Client: What surface does this minibinder cover?

Consultant: A largely helical patch on a response regulatory domain-containing protein from Sphingobacterium, with hydrophobic side chains alongside polar and charged ones. All structures and binding changes here are computed predictions, not observations.

Client: The target sequence is: MHQHTLIVDDNRLNHFILDFLLRNSNSEIQPISYYNGFEVIEKLKQSDGPQEKFLIFLDINMPVINGWQVLEFIEESDLLENIKVIILTSEVTPQIKNRAFSYNSVINFVEKPINKEKIMELIDCE

The 63-residue starting binder is: SIEALREQVFILRLFLRRYPPRDGADDAEIAETRAQALRQLPELAVAIPVAKAEQRRSGGHNQ

Structure prediction before any mutation:
């Protein structure tokens, strides 16, 4: 039973902030950073199927392959039931929130900036 | 939330204290992250008072 926590965001500072919060909420979590949608999709294609579970903190606004395209890949994937996605975004509108939750992998939609208490809620809710 | 903004300021300051500029040995990724942190801190210094003002207007009153 292998669980991987992934951070997908094109902004390097966002990785530092979220990595710090995750590690300080649970020292066993060692997040893996991906800086675009292509990199994370390639990681997911290499999965050992039902033996690997993924919790993905996903930014929507990324160049080339954005977060929506990542969500579409997951939705059509055999891995769908093994992947849980938390959307982190700077803008929260009803349209974006409704679209995010139209994907079966999305378990939460959170406005940046995020704090430690919210992180702890999210990682305990598997 | 105001707590999240303050926590971000703390984390950015922690990064800057642990990775000060260094002659000739500075990692390019660290230098870029430092530059981003230095750009964000003034923005957060403005955002926190604005968020406090908005919280007071929308905080309601049960008193």

What happens on mutating the binder's Phe15 to Tyr?

Consultant: The predicted effect is positive, and this mutant becomes the baseline, the best design so far, on which the next is built. The starting binder has no reliable placement, whereas Tyr15, in its first helix, rests against the target's Phe16. Tyrosine keeps the ring and adds a hydroxyl, though no contact explains why that helps.

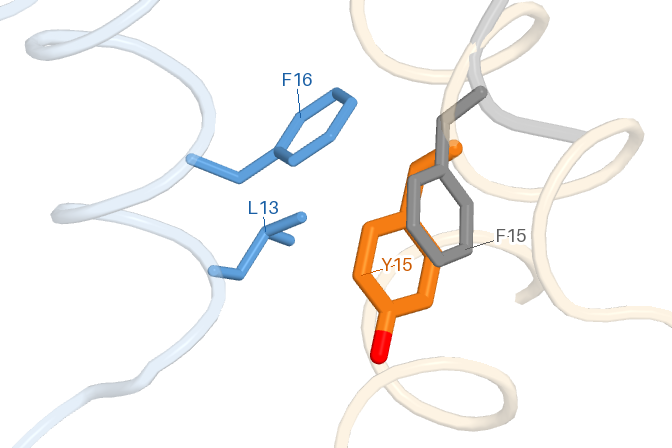
Phe15 to Tyr near target Leu13 and Phe16, with the old side chain gray, the new one orange and target residues blue. Throughout, dashed lines are the polar contacts of just the one model drawn; some don't hold up in repeat predictions, and the text doesn't count them.

Client: What about Leu5 to Tyr, Leu12 to Tyr and Tyr15 to Trp?

Consultant: They are predicted to destabilize the complex greatly, so the baseline stands. In it, these first-helix residues meet the target's Pro113, Leu13 with Ile17, and Phe16, respectively. The mutant cannot be placed confidently. All three replacements are larger, so crowding is plausible.

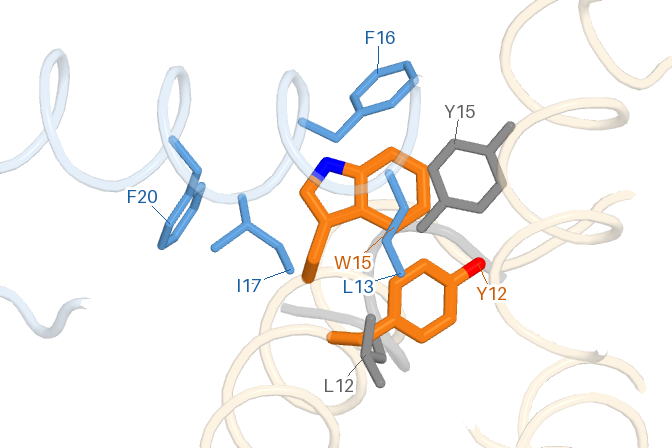
Leu12 to Tyr and Tyr15 to Trp, with target Leu13, Phe16, Ile17 and Phe20.

Client: And Thr33 to His?

Consultant: The predicted effect is negative, so threonine stays. It sits in the second helix against the target's Leu13, and with histidine the binding mode becomes uncertain. A polar ring may fit poorly where a compact side chain meets leucine.

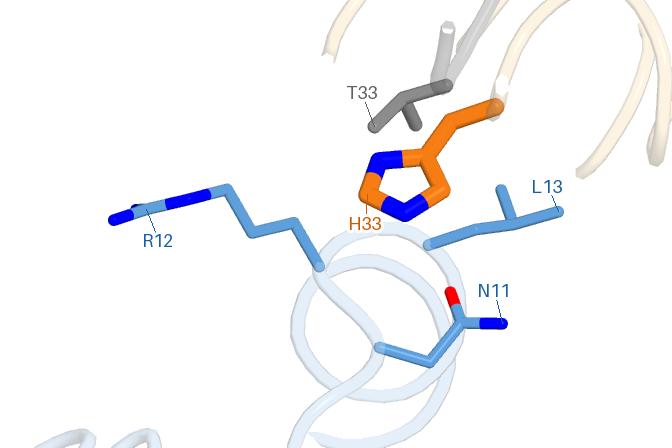
Thr33 to His beside target Asn11, Arg12 and Leu13.

Client: Ala37 to Met?

Consultant: That is predicted to destabilize the complex and is dropped. The binder's Ala37 also touches target Leu13 from the second helix. Methionine leaves no dependable arrangement, suggesting too little room for a long side chain, even a hydrophobic one.

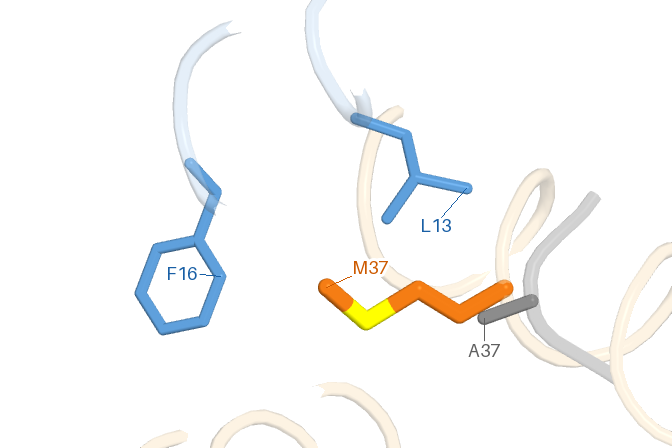
Ala37 to Met near target Leu13 and Phe16.

Client: How does Gln8 to Asn fare?

Consultant: The predicted effect is about neutral, and the baseline keeps glutamine. This first-helix residue trades packing against target Ile17 for packing against target Pro113 and a hydrogen bond to the neighboring Ile114 backbone. The shorter amide's gains may simply offset its loss.

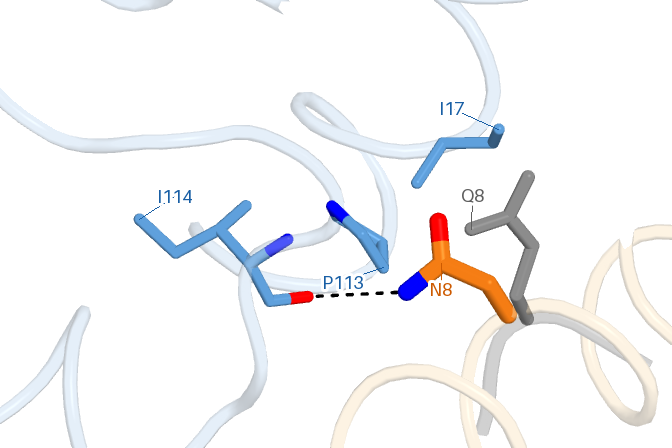
Gln8 to Asn with target Ile17, Pro113 and Ile114.

Client: Ile11 to Leu, Tyr15 to Lys and Gln36 to Glu?

Consultant: The predicted effect is strongly negative, and none is kept. The binder's Ile11 nestles among target Phe16, Ile17, Phe20 and Leu21, its Tyr15 meets the same Phe16, and its Gln36 hydrogen-bonds to target Asn11 while touching Leu13. The mutant's placement is unresolved. Altered branching or new charges beside hydrophobic surface could be responsible.

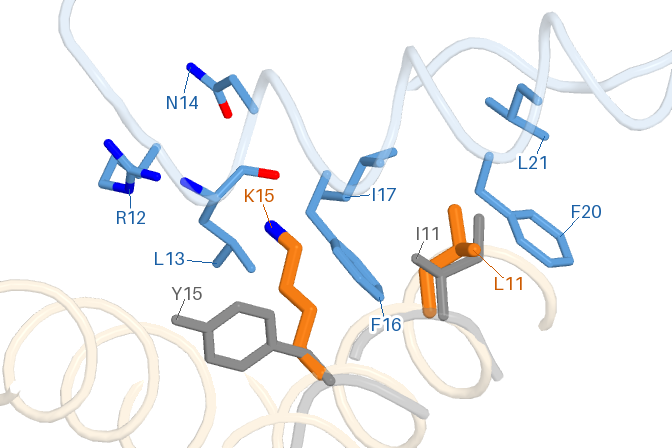
Ile11 to Leu and Tyr15 to Lys, overlaid on the earlier pose, near target Leu13, Phe16, Ile17, Phe20 and Leu21.

Client: Ser1 to Gly, Leu14 to Met and Arg18 to Trp?

Consultant: These are predicted to destabilize the complex, leaving the baseline unchanged. The binder's Ser1 grazes target Asn115, its Leu14 lies against target Phe20, and its loop residue Arg18 has no lasting contact. A more flexible methionine might pack less well, but without a trustworthy mutant structure the cause stays open.

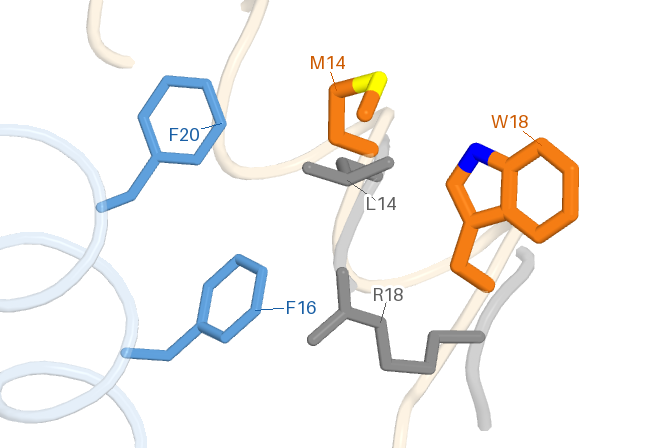
Leu14 to Met and Arg18 to Trp near target Phe16 and Phe20.

Client: What of Leu14 to Tyr, Arg18 to Tyr and Ala37 to Leu?

Consultant: A large negative effect is predicted, so they are discarded. The baseline's packing of Leu14 against target Phe20 and Ala37 against target Leu13 gives way to an uncertain fit. Leucine may crowd position 37, as suspected for methionine, though either tyrosine could contribute.

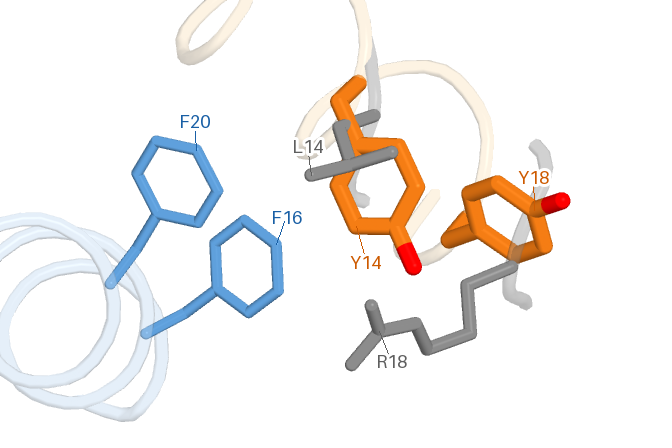
Leu14 to Tyr and Arg18 to Tyr beside target Phe16 and Phe20.

Client: Leu12 to Asp, Leu14 to Phe and Tyr19 to Glu?

Consultant: This mutant is predicted to destabilize the complex severely and is set aside. In the baseline, Leu12 covers target Leu13 and Ile17, Leu14 meets target Phe20, and Tyr19 brushes target Phe16. No clear binding mode remains. Burying aspartate against hydrocarbon is generally costly, making it a reasonable suspect.

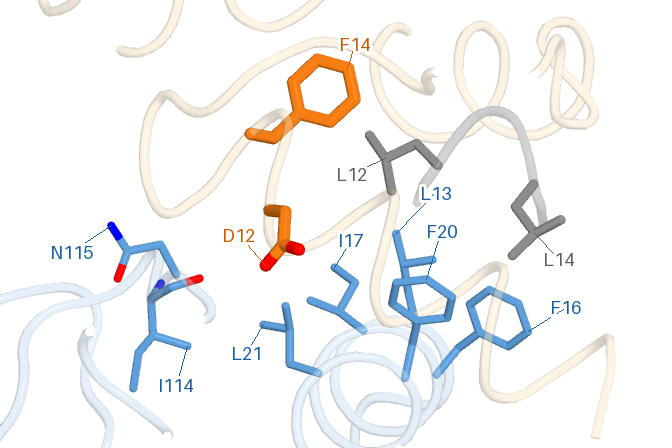
Leu12 to Asp and Leu14 to Phe, overlaid on the earlier pose, near target Leu13, Phe16, Ile17 and Phe20.

Client: And Gln8 to Arg?

Consultant: The predicted effect is strongly positive, giving a new baseline. Arginine packs against target Ile17, as glutamine does. Elsewhere, the binder's Glu7 and Tyr19 gain packing against target Lys116 and Phe16, respectively, while its Ala4 and Leu12 lose theirs against target Pro113 and Ile17. The longer side chain may reseat the helix, though these exchanges hardly explain so large a gain.

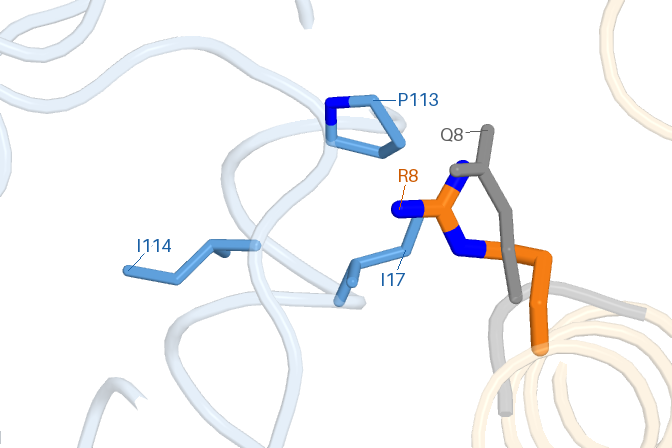
Gln8 to Arg with target Ile17, Pro113 and Ile114.

Client: Arg8 to Lys, Tyr15 to Phe and Arg18 to Tyr?

Consultant: They are predicted to destabilize the complex greatly, so the baseline holds. There, Arg8 meets target Ile17, while Tyr15 and, faintly, Arg18 touch target Phe16. The mutant has no convincing placement. It alters both residues that helped individually, suggesting that a similar charge or ring may not suffice.

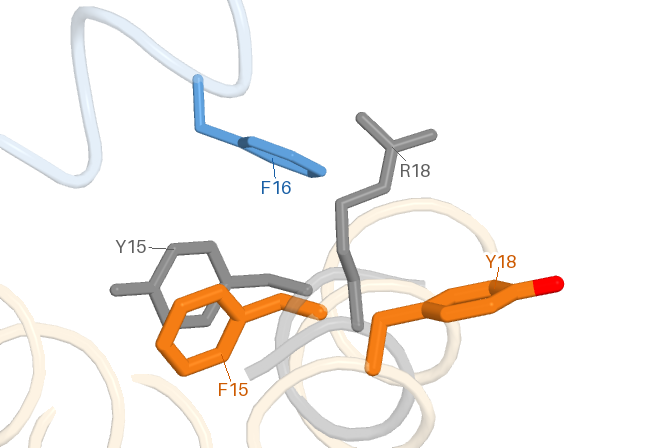
Tyr15 to Phe and Arg18 to Tyr, overlaid on the earlier pose, beside target Phe16.

Client: Arg18 to Asn, Tyr19 to Pro and Val50 to Ile?

Consultant: They are predicted to stabilize the complex, and all join the baseline. Position 18 still skims target Phe16, position 19 loses its packing there, and position 50 makes no steady contact either way. However, the binder's Tyr15 gains target Leu13, its Pro20 gains target Phe16, and its Arg22 backbone hydrogen-bonds to target Arg12. The loop may be favorably reshaped, but no single mutation can take credit.

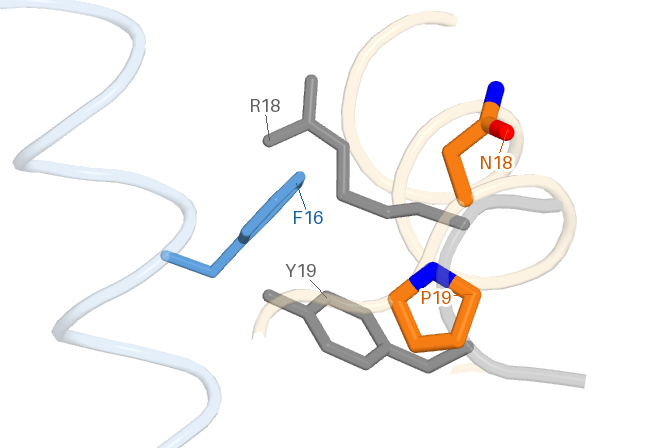
Tyr19 to Pro and Arg18 to Asn near target Phe16.

Client: Arg8 to Lys, Asp23 to Gln and Gln36 to Ser?

Consultant: The predicted effect is strongly negative, and none carries forward. The baseline's Arg8 now hydrogen-bonds to the target's Ile114 backbone; lysine loses that bond while still touching Ile17. In the binder's loop, Gln23 keeps the hydrogen bonds to target Arg12 and Tyr35 but loses packing against the latter. The shorter Ser36 loses the bond to target Asn11 and only grazes Leu13. The binder's Glu7 also leaves target Leu21, and new first-helix packing apparently cannot compensate.

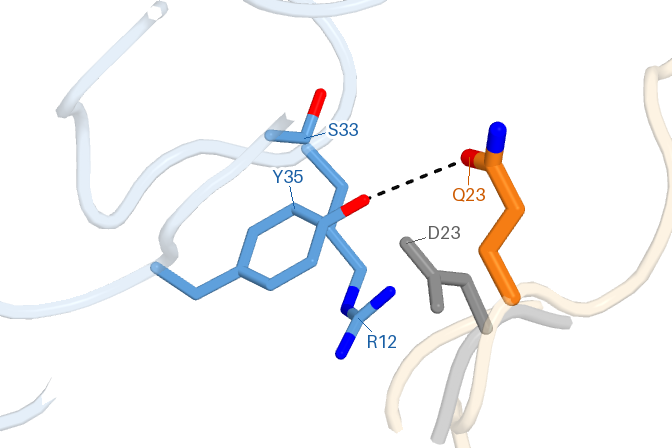
Asp23 to Gln with target Arg12, Ser33 and Tyr35.

Client: How about Arg8 to Asp, Ile11 to Phe and Ala25 to Gln?

Consultant: Marked destabilization is predicted, so the baseline remains. The binder's Arg8 bond, its Ile11 hydrophobic contacts and its Ala25 packing against target Arg12 give way to an unreliable fit. Charge reversal and added bulk are both plausible causes.

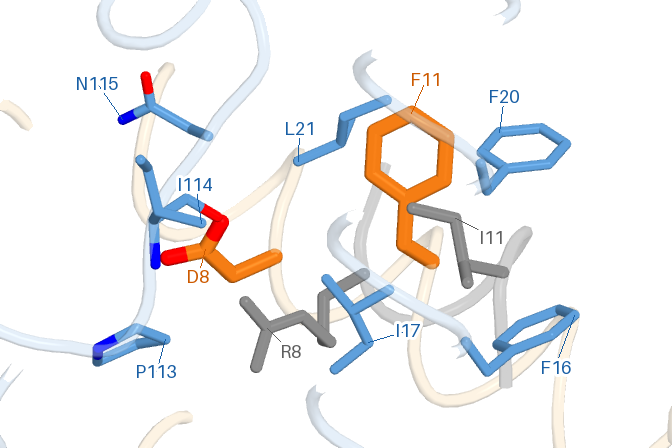
Ile11 to Phe and Arg8 to Asp near target Phe16, Ile17, Phe20, Leu21 and Ile114.

Client: Arg8 to Tyr, Ile11 to Tyr and Glu29 to Leu?

Consultant: The predicted effect is very negative, and the mutant is dropped. Its position on the target is uncertain, but leucine cannot reproduce the salt bridge from the binder's second-helix Glu29 to target Arg12. The rings may also fit poorly where arginine and isoleucine meet target Ile17.

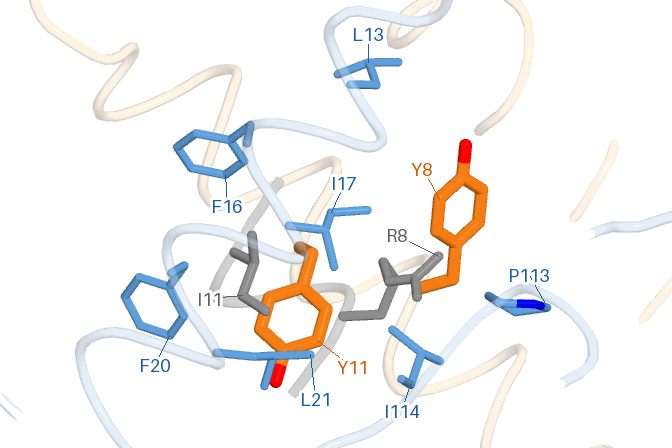
Ile11 to Tyr and Arg8 to Tyr near target Phe16, Ile17, Phe20, Leu21 and Ile114.

Client: Asp26 to Thr, Pro42 to Ala and Glu43 to Ala?

Consultant: This set is predicted to stabilize the complex and becomes the baseline. None of these positions steadily touches the target before or after, so contacts offer no explanation. Position 26 lies in the loop and the others in the second helix, which alanine might steady.

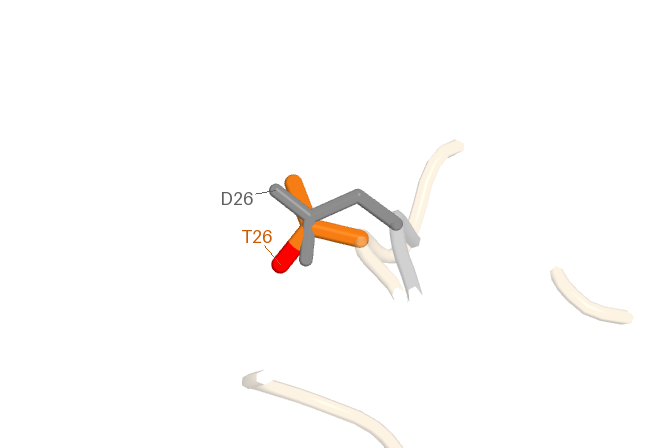
Asp26 to Thr, with no target residue close enough to draw.

Client: Glu7 to Thr, Leu12 to Phe and Ala37 to Met?

Consultant: They are predicted to destabilize the complex sharply and are not kept. The binder's Glu7 lies against target Leu21 and Lys116, hydrogen-bonding to the latter's backbone, while its Leu12 and Ala37 meet target Leu13. The mutant's arrangement is unclear. Threonine may be too short and the others too bulky; Met37 is already unfavorable alone.

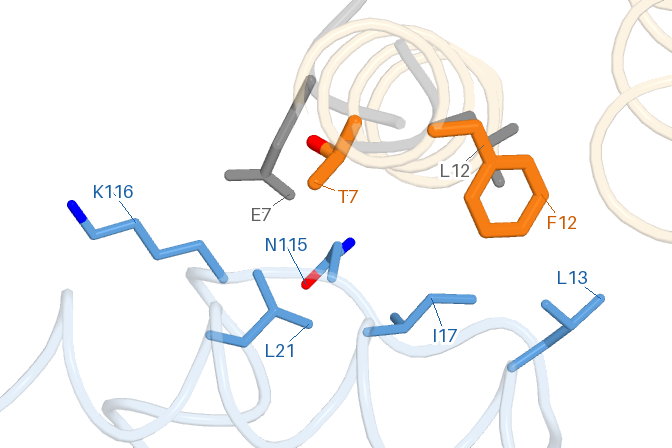
Leu12 to Phe and Glu7 to Thr with target Leu13, Ile17, Leu21, Asn115 and Lys116.

Client: Pro21 to Lys, Ile30 to Met and Ala53 to Glu?

Consultant: The predicted effect is negative, so the baseline stays. Neither old nor new residues make lasting target contacts, leaving the result unexplained, although losing proline could loosen the loop.

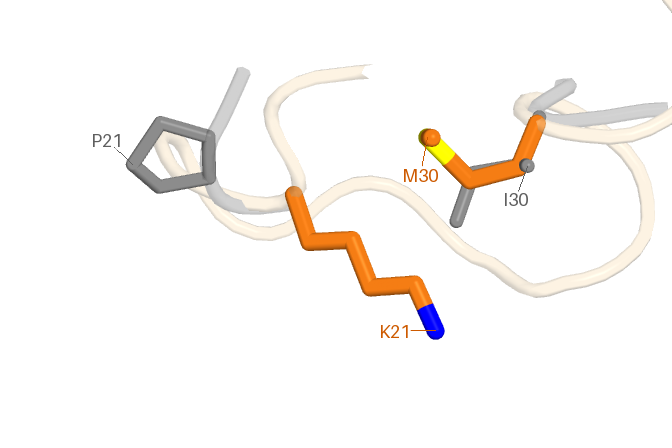
Pro21 to Lys and Ile30 to Met, with no target residue close enough to draw.

Client: Which design comes out best?

Consultant: The one combining Gln8 to Arg, Phe15 to Tyr, Arg18 to Asn, Tyr19 to Pro, Asp26 to Thr, Pro42 to Ala, Glu43 to Ala and Val50 to Ile. Its predicted binding is far better than the start's, with a confidently modelled interface.

Its sequence is: SIEALRERVFILRLYLRNPPPRDGATDAEIAETRAQALRQLAALAVAIPIAKAEQRRSGGHNQ

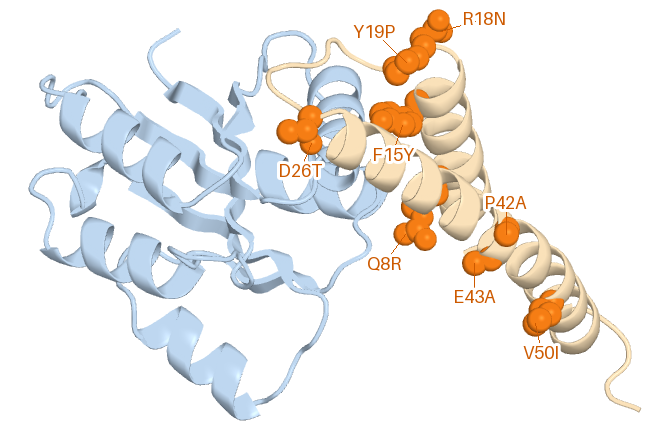
The final complex, with the target pale blue, the binder pale orange and mutated side chains as orange spheres.

Client: So what does this target want from a binder?

Consultant: The predictions favor a closely fitted hydrophobic center. The binder's Ile11 sits among target Phe16, Ile17, Phe20 and Leu21, its Phe10 and Leu14 cover that same Phe20, and its Tyr15 spans target Leu13 and Phe16. The binder's Leu12 and compact Thr33 and Ala37 also surround target Leu13.

Around that center, they favor arginine at position 8 and polar groups with sufficient reach: Glu7 to the target's Lys116 backbone, Asp23 to its Tyr35, Glu29 and the loop backbone to its Arg12, and Gln36 to its Asn11.

They disfavor the larger side chains tried at 33 and 37. Less certainly, since these mutations come in groups, they argue against rings at 11 or 12, charges at 12 or 15, and replacing Arg8, even with lysine.